# Fitting an antibody to a CdiI immunity protein

The surface this antibody covers combines an acidic stretch rich in aspartate and glutamate, a helix displaying glutamine and tryptophan, and a loop of aromatic residues and proline. It belongs to a CdiI immunity protein domain-containing protein from Dyella.

Target sequence: MGRLDQFFGGYFHQDWSEDDSSWQAVVWRYRADGMGAEAGLVAEEIVQLINRNPDDDSLAAKLNQLGCFYWPGAKDLYRAWLFEVADALR

Starting antibody Fv: VH: QVQLVQSGAEVKKPGASVKVSCKASGYTFTKGQMHWVRQAPGQGLEWMGWIGRKTGKTNFAQIFQGRVTLTRDTSISTAYMDLNRLKSDDTAVYYCARSERIQGVGGSTEKVVWGAGTTVTVSS VL: DIQMTQSPSSLSASVGDRVTITCQASQDIDNVLNWYQQQPGKAPKLLIYDATNLQTGVPSRFSGSGSGTDFTFTISSLQPEDIGTYYCQQLLVGSTFGGGTKLEIK

The predicted pose of the binder on its target:
């Protein structure tokens, strides 16, 4: 299980909004759960994911494969969201 | 349109417990959090905790840990707040509140529904 | 947990005045902050969510700004119906309300 699978599948799972009130709260809890050493590496891998998937449909499909249930309201909003997530992880 | 209907006023002695109910009407009891907030007379709002309506997971303000229990019954769309070992400074109006927001960058709309409050009076 | 320091605790202003209320979080909360108005005997009413977004149906004289630890709520031109107590609320870690700001009309 890779870092992105653990992050998205583990923290943005189907019922993530039961655990946290916002995606920012999810990221905060990830770091607080002792994953602070991994957070910077996850942020780097998120940027790589963005760069490897320049098409919005392919980016959304990859996030789905990683088990991400966060929905930004439209597929073309995932890219901006992911940059914000990477920033919050640093 | 969602409404949150809370149970009636309570008068308690120090050392007792109270259970306040909060029933969602006009809407299916779906996943998300139900928050509990209290307000002592003349004082500000004080967050007590939340419960996940689907999973039953809970989170509490530090000062209430060990004294507050949050539960729910999904079959009747009702959340409950139990506060034990009551003291006179627990006299307050107790609110349930739920928020529903579209998740995303900047968010487009947040809907927050508050119950009307339940007055709990603790006196000897 | 996260402390929210709200200032001032009370203020009096005249109709037409610009009113400014501030909140400071004890740690970075990104933009995860709401502003509420509460009138006596009523449940709180959401005005601003995620620091800057105006709730549907709320007049445009209300606004919010800030991110991180320092947040500001502004009423550009005070109206008689704006009396009440205003609260900020962080929702990043559990939740915490500021101490409130009681707003009165001179």
């Amino acid at each position: 299980m890779g870092r992105l699978d653990q992050f998205f599948g583990g923290y943005f799972h189907q019922d993530w909004s039961e655990d946290d009130s916002s995606w920012q709260a999810v990221v905060w809890r990830y770091r607080a759960d002792g994953m602070g050493a991994e957070a910077g590496l996850v942020a780097e891998e998120i940027v790589q994911l963005i760069n490897r998937n320049p098409d919005d449909d392919s980016l959304a499909a990859k996030l789905n494969q990683l088990g991400c249930f966060y929905w930004p309201g439209a597929k073309d909003l995932y890219r901006a969201w992911l940059f914000e997530v990477a920033d919050a992880l640093r | 349109q969602v409404q949150l209907v809370q149970s009636g006023a309570e008068v308690k002695k120090p050392g007792a417990s109270v259970k306040v109910s909060c029933k969602a009407s006009g809407y299916t009891f779906t996943k998300g959090q139900m928050h509990w907030v209290r307000q002592a007379p003349g004082q500000g709002l004080e967050w007590m905790g939340w419960i996940g309506r689907k999973t039953g997971k809970t989170n509490f303000a530090q000062i209430f840990q060990g004294r507050v229990t949050l539960t729910r019954d999904t079959s009747i769309s009702t959340a409950y707040m139990d506060l034990n070992r009551l003291k006179s400074d627990d006299t307050a109006v107790y609110y349930c509140a739920r928020s529903e927001r579209i998740q995303g960058v900047g968010g487009s709309t947040e809907k927050v529904v508050w119950g009307a409050g339940t007055t709990v009076t603790v006196s000897s | 947990d996260i402390q929210m320091t709200q200032s001032p605790s009370s203020l009096s202003a005249s109709v037409g005045d610009r009113v400014t209320i501030t909140c400071q979080a004890s740690q970075d909360i990104d933009n995860v902050l709401n502003w509420y108005q509460q009138q006596p005997g009523k449940a709180p009413k959401l005005l601003i969510y995620d620091a800057t977004n105006l709730q549907t149906g709320v007049p445009s004289r209300f606004s919010g700004s800030g991110s991180g630890t320092d947040f500001t709520f502004t009423i550009s031109s005070l109206q008689p119906e704006d009396i009440g107590t205003y609260y900020c609320q962080q929702l990043l870690v559990g939740s915490t309300f500021g101490g409130g700001t009681k707003l009165e009309i001179k």

H: and L: mark the antibody's heavy and light chains, and residues without a prefix belong to the target. Numbering runs sequentially along each chain. The structures and binding effects here are a prediction model's presumably reasonable guesses, and none has been measured. Each design is built on, and compared with, the current lead, initially the starting antibody.

## L: leucine 92 to tyrosine and valine 93 to leucine

Enlarging these neighbors in CDR-L3, the third light-chain binding loop, lowers predicted affinity. L:Leu92 originally rests against Gln24, Ala25 and Trp28, with L:Val93 also on Trp28. The mutant cannot be placed reliably, so crowding against the helix is only a possible explanation.

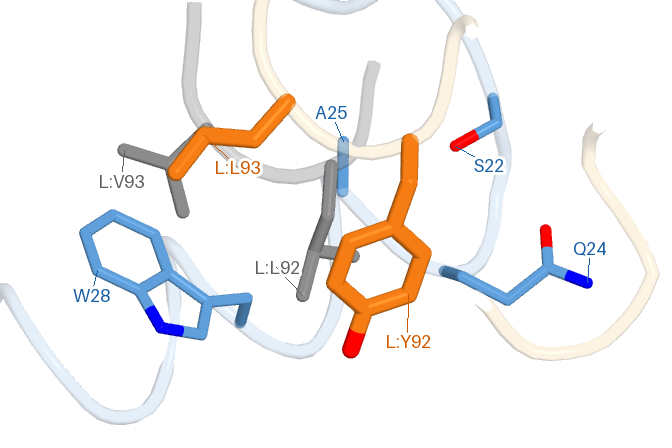
L: leucine 92 to tyrosine and valine 93 to leucine near Gln24, Ala25 and Trp28, with old side chains gray, new ones orange and target residues blue. Throughout, dashed lines are the polar contacts of just the one model drawn; some don't hold up in repeat predictions, and the text doesn't count them.

## H: glycine 52 to asparagine and valine 105 to isoleucine; L: leucine 92 to threonine

Predicted affinity is far lower with these three mutations. Beforehand, H:Gly52 only grazes Glu18 and H:Val105 grazes Leu77, while L:Leu92 lies against the helix. Shortening that leucine may cost hydrophobic contact, but there is no dependable structure, and any of the three could be responsible.

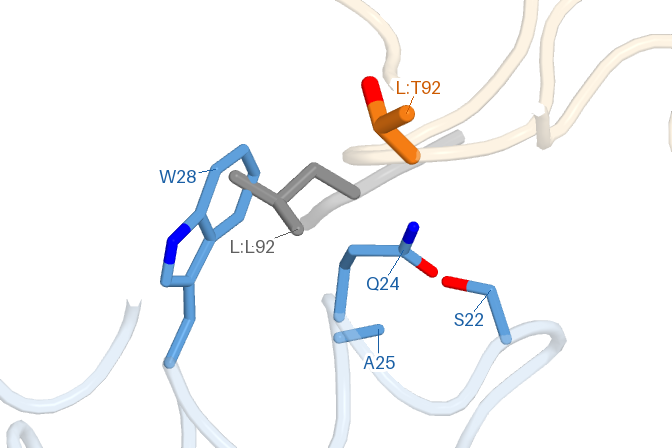
L: leucine 92 to threonine beside Gln24, Ala25 and Trp28.

## H: lysine 54 to methionine

Methionine at this CDR-H2 position leaves predicted affinity about the same. The salt bridge to Asp15 disappears, as does H:Gln103's contact with Tyr70. Methionine keeps the backbone hydrogen bond to Glu18 and leans against that residue, which may compensate. The lysine stays.

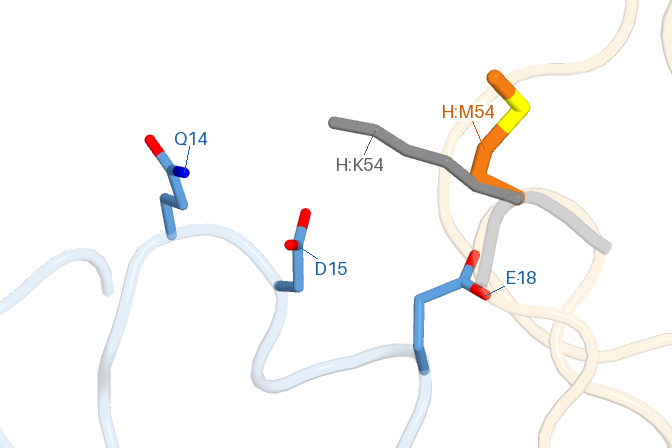
H: lysine 54 to methionine near Asp15 and Glu18.

## H: arginine 53 to asparagine and glycine 104 to isoleucine

This pair gives lower predicted affinity. In the current lead, H:Arg53 bonds to Glu18 through its backbone, and H:Gly104 in CDR-H3 brushes Pro72. Either mutation might reshape its loop, but the new complex is too uncertain to tell.

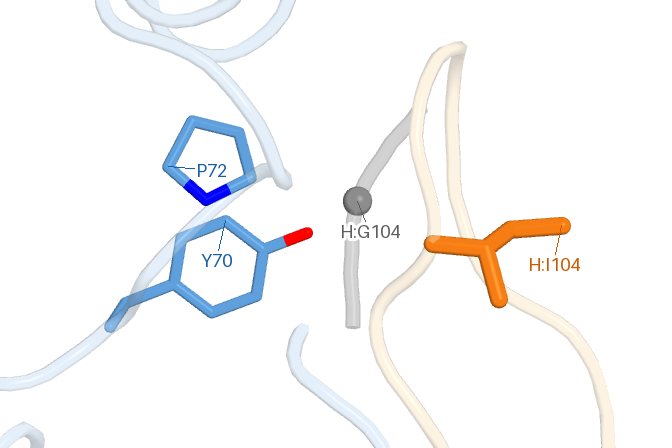
H: glycine 104 to isoleucine near Tyr70 and Pro72, with the variant overlaid on the earlier pose.

## L: aspartate 30 to tyrosine

With tyrosine at this CDR-L1 position, predicted affinity is higher, and the design becomes the current lead. Aspartate hardly reaches Gln24. Tyrosine lies against Gln24 and Ala88 and hydrogen bonds to Arg31 and the Ala88 backbone. A long ring tipped with a hydroxyl seems well suited to spanning this gap. Elsewhere, H:Lys54 gains contact with Glu18 as H:Trp50 loses it, and H:Gln103 leaves Tyr70.

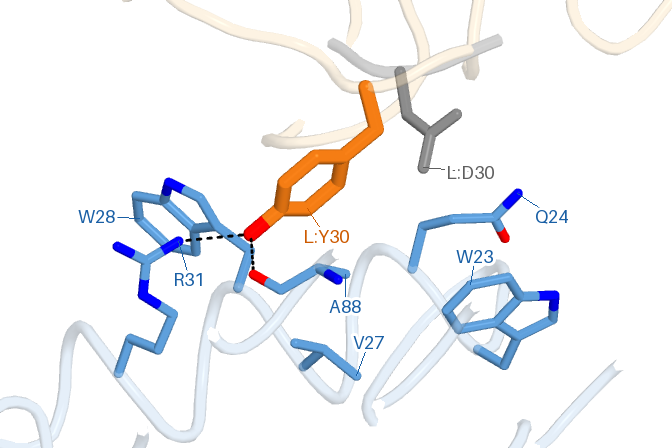
L: aspartate 30 to tyrosine among Gln24, Arg31 and Ala88.

## H: glutamine 103 to glutamate

Predicted affinity holds steady with glutamate here. These similarly shaped side chains both rest on Trp71, suggesting that the added charge matters little. The current lead keeps glutamine.

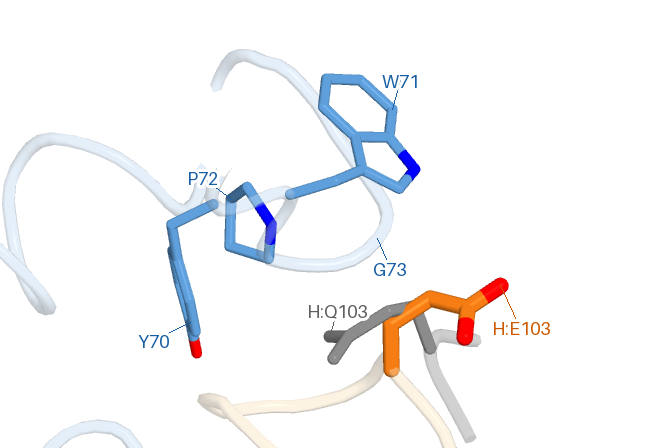
H: glutamine 103 to glutamate beside Tyr70, Trp71 and Pro72.

## H: glycine 106 to tyrosine

Adding this ring to CDR-H3 makes little difference to predicted affinity, and it is not kept. Glycine has no consistent target contact and tyrosine only skims Gly73, so the extra surface apparently goes unused.

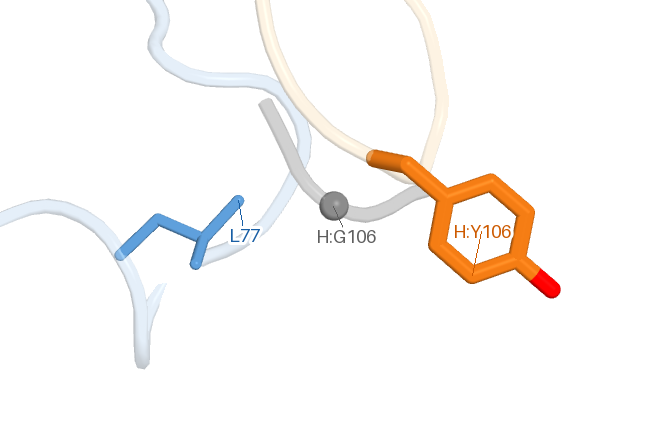
H: glycine 106 to tyrosine, shown with Leu77.

## H: glycine 104 to arginine

The arginine design has about the same predicted affinity. Glycine lightly touches Pro72, Gly73 and Leu77, whereas arginine finds no lasting partner. A positive charge probably needs an acid within reach to help. Glycine remains.

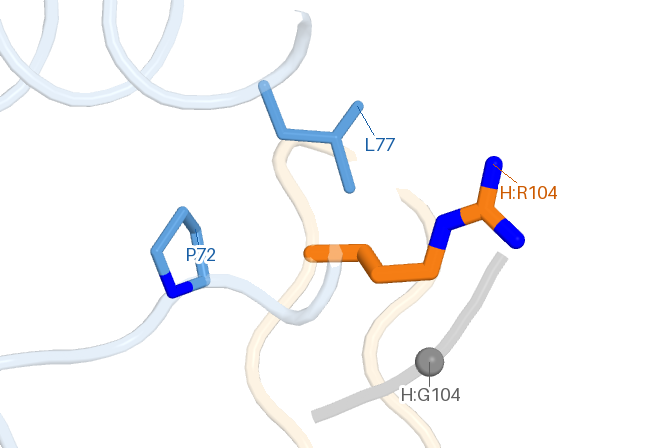
H: glycine 104 to arginine near Pro72 and Leu77, with the old binder overlaid on the new pose.

## L: tyrosine 30 to glycine and leucine 92 to tyrosine

Together these mutations send predicted affinity far lower, and the binding arrangement becomes uncertain. Glycine removes the side chain that reaches Gln24, Arg31 and Ala88, while tyrosine replaces the leucine seated on Gln24, Ala25 and Trp28. Both could plausibly loosen the light chain's hold.

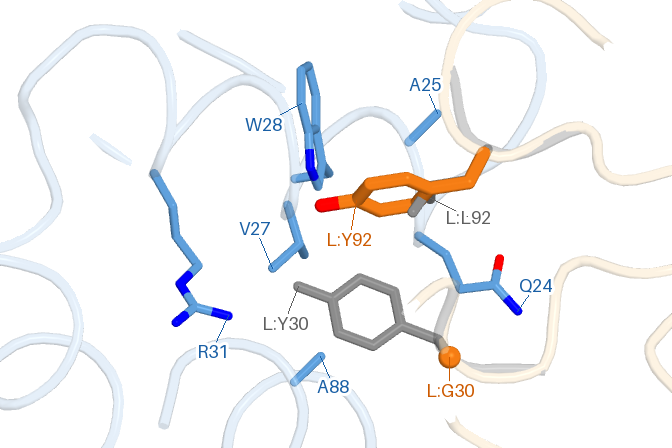
L: tyrosine 30 to glycine and leucine 92 to tyrosine near Gln24, Trp28 and Ala88, overlaid on the earlier pose.

## H: glycine 52 to tyrosine and lysine 57 to tyrosine

Two tyrosines in CDR-H2 yield much lower predicted affinity. H:Gly52 sits just within reach of Glu18, and H:Lys57 forms a salt bridge with Asp19. A ring may not fit at the first site and cannot supply the charge at the second, though no trustworthy structure is available to check this.

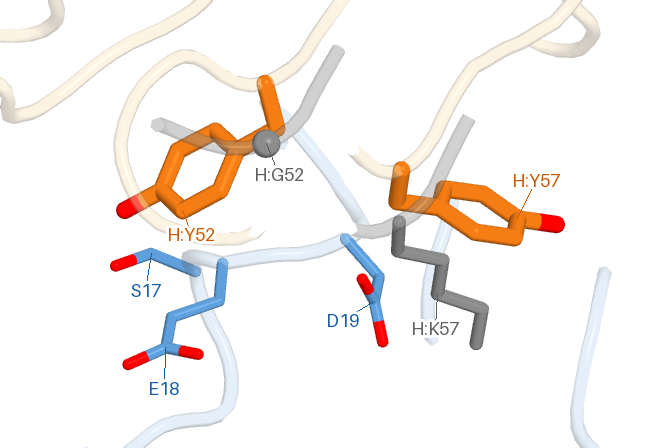
H: glycine 52 to tyrosine and lysine 57 to tyrosine beside Ser17, Glu18 and Asp19.

## H: valine 105 to proline

Proline in CDR-H3 brings higher predicted affinity and joins the current lead. Valine has no stable contact, and proline only brushes Gly73, Ala74 and Leu77, so contacts explain little. Proline restricts the backbone and may steady the loop in a useful shape.

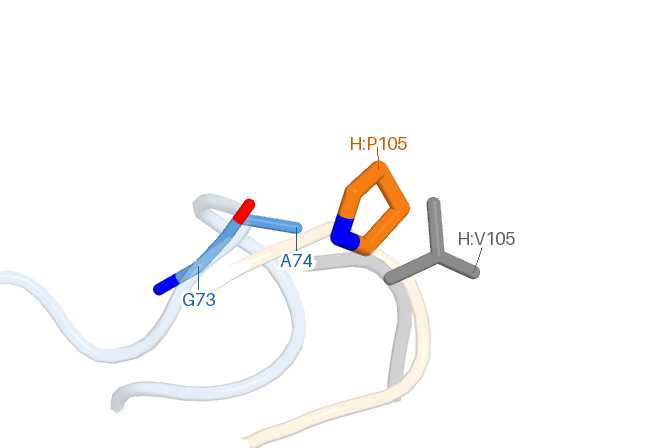
H: valine 105 to proline near Gly73 and Ala74.

## H: lysine 31 to asparagine; L: glutamine 27 to tyrosine

Predicted affinity is lower for this pair. H:Lys31 grazes Glu18, and asparagine adds only faint contacts with Gln14, Asp15 and Ser17. Both light-chain residues just reach Trp28. These contacts do not explain the drop, although losing a positive charge near the acidic stretch might contribute.

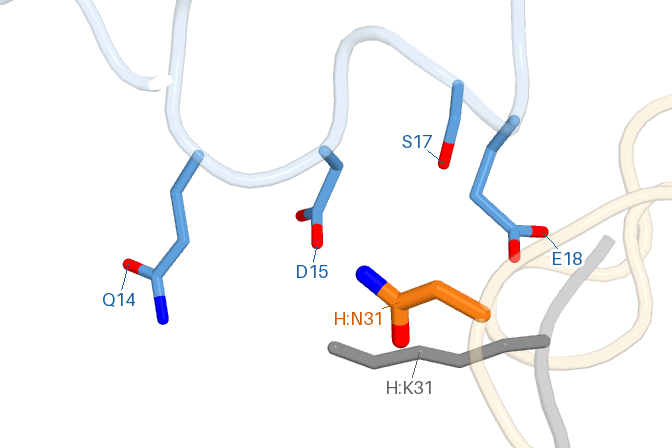
H: lysine 31 to asparagine near Gln14, Asp15, Ser17 and Glu18.

## H: glutamine 33 to valine and glutamine 103 to aspartate

Shortening both glutamines leaves predicted affinity far lower. H:Gln33 in CDR-H1 sits against Ser21, whereas valine merely skims Ser17. H:Asp103 keeps the Trp71 contact but exchanges Pro72 for Gly73. Reach may matter at either position.

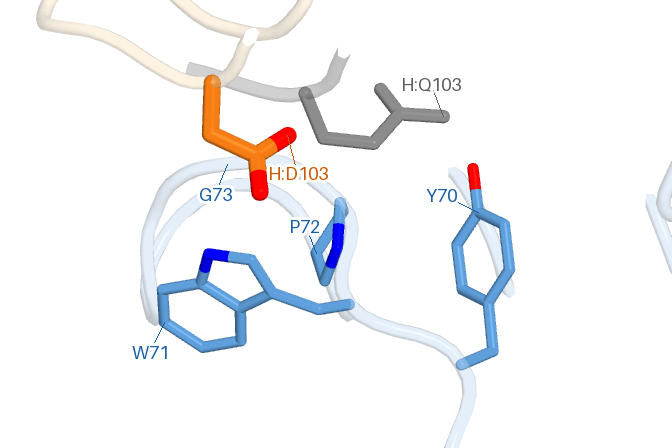
H: glutamine 103 to aspartate beside Trp71, Pro72 and Gly73.

## H: glutamine 33 to arginine

With arginine here, predicted affinity is essentially unchanged. It retains the Ser21 contact, adds Glu18 and hydrogen bonds to the Ser17 backbone. L:Val32 and L:Leu91 gain contacts too, but L:Tyr30 loses Ala88 and H:Lys54 no longer presses against Glu18. Gains and losses may cancel, and glutamine stays.

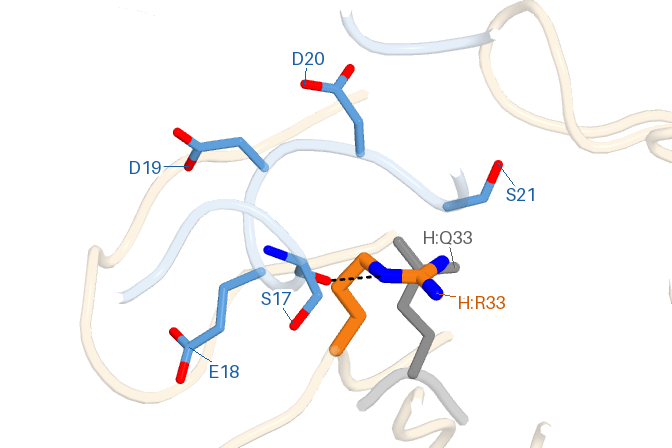
H: glutamine 33 to arginine near Ser17, Glu18 and Ser21.

## L: tyrosine 30 to serine

Serine makes predicted affinity much lower. It touches and hydrogen bonds to Gln24 but loses the tyrosine's hold on Ala88. Elsewhere, H:Gln33 leaves Ser21, while H:Gly104 bonds to Trp71 and L:Val32 meets Ser22. These additions apparently cannot replace the ring's reach.

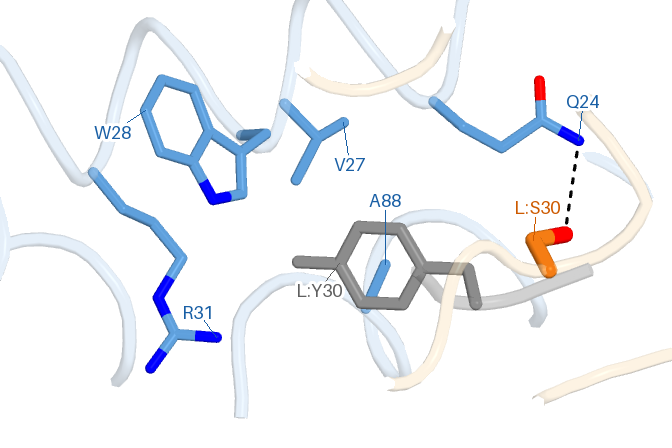
L: tyrosine 30 to serine among Gln24, Arg31 and Ala88.

## L: tyrosine 30 to aspartate

Restoring the original aspartate gives far lower predicted affinity. The Ala88 contacts vanish and only a slight touch on Gln24 remains, although H:Trp50 gains Glu18 and H:Thr55 gains Asp15. This single reversal supports the value of the tyrosine, which stays.

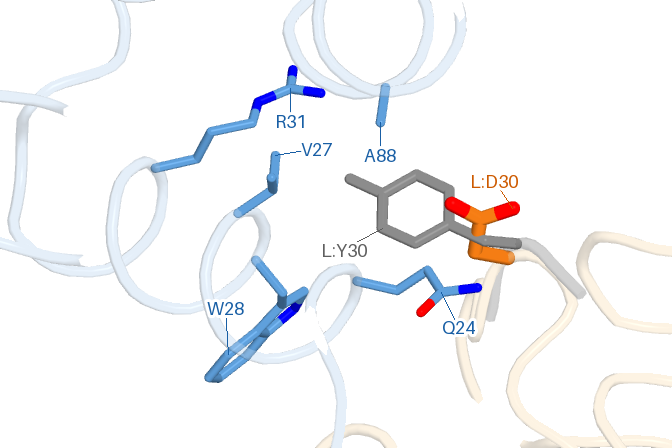
L: tyrosine 30 to aspartate among Gln24, Arg31 and Ala88.

## H: glycine 52 to serine and threonine 55 to isoleucine

Predicted affinity is higher with this CDR-H2 pair, making it the current lead. Where glycine scarcely meets Glu18, serine nestles against it and forms a hydrogen bond. Isoleucine preserves threonine's Glu18 contacts and adds Asp15. H:Gln33 gains a bond to the Ser17 backbone, while H:Gly32 and H:Arg53 lose their backbone bonds to Glu18.

A small hydroxyl is a natural partner for a carboxylate and may fit where asparagine or tyrosine would not, but neither mutation is tested alone.

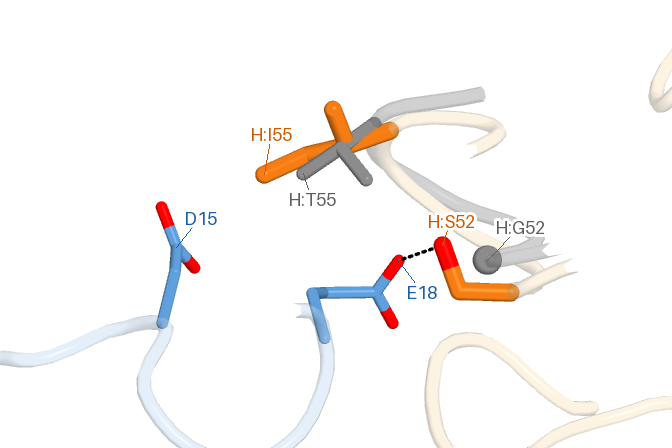
H: glycine 52 to serine and threonine 55 to isoleucine beside Asp15 and Glu18.

## H: glutamine 33 to lysine, glutamine 103 to glutamate and serine 108 to threonine

The triple mutant has higher predicted affinity and becomes the current lead. H:Lys33 gives up Ser21 but bonds to the backbone of Asp20 as well as Ser17, as suits an ammonium group among carbonyl oxygens. H:Glu103 adds Tyr70 to the contacts with Trp71 and Pro72. H:Thr108 brushes Tyr70 where serine had no regular partner, and H:Lys57 now meets Glu18.

Glutamate alone was neutral in an earlier lead, so the gain may come from the other mutations or from the combination.

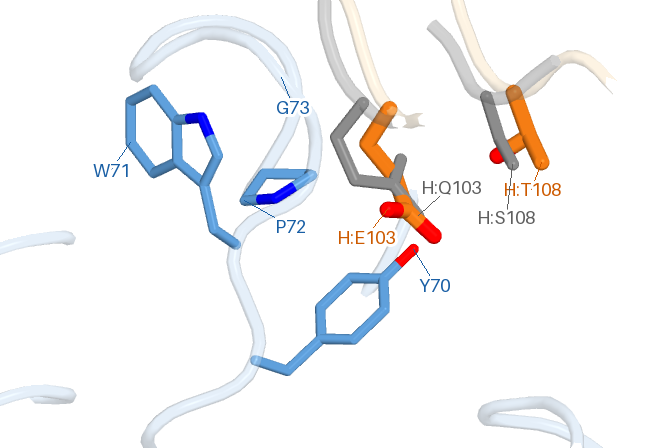
H: glutamine 103 to glutamate and serine 108 to threonine near Tyr70, Trp71 and Pro72.

## What this target wants from a binder

That last design is the best overall, with a confidently modelled interface and far higher predicted affinity than the start. It carries L:Tyr30, H:Lys33, H:Ser52, H:Ile55, H:Glu103, H:Pro105 and H:Thr108.

Final antibody: VH: QVQLVQSGAEVKKPGASVKVSCKASGYTFTKGKMHWVRQAPGQGLEWMGWISRKIGKTNFAQIFQGRVTLTRDTSISTAYMDLNRLKSDDTAVYYCARSERIEGPGGTTEKVVWGAGTTVTVSS VL: DIQMTQSPSSLSASVGDRVTITCQASQDIYNVLNWYQQQPGKAPKLLIYDATNLQTGVPSRFSGSGSGTDFTFTISSLQPEDIGTYYCQQLLVGSTFGGGTKLEIK

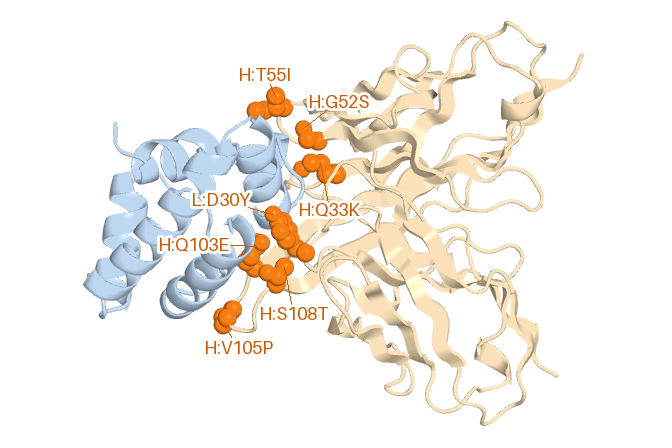
The final complex, with the target pale blue, the binder pale orange and side chains that differ from the start as orange spheres.

On the helical surface, the predictions most clearly favor L:Tyr30, whose ring and hydroxyl reach from Gln24 to Ala88. Short polar replacements fare much worse. The aliphatic L:Leu92 and L:Val93 cover Trp28, and every design replacing that leucine has lower predicted affinity, though always alongside other mutations.

At the acidic stretch, they favor hydrogen bond donors and well-placed positive charges. The small H:Ser52 and the backbones of H:Lys54 and H:Ile55 hold Glu18, H:Lys57 pairs with Asp19, and H:Lys33 reaches the target backbone. The salt bridge to Asp15 appears replaceable.

At the aromatic loop, they favor a side chain as long as H:Glu103, charged or neutral, against Trp71 and Pro72, with the rigid H:Pro105 nearby.

The predictions argue against shrinking L:Tyr30, replacing H:Gly52 and H:Lys57 together with bulky rings, or shortening H:Gln33 and H:Gln103 together. Large CDR-H3 side chains that find no real partner bring no predicted gain.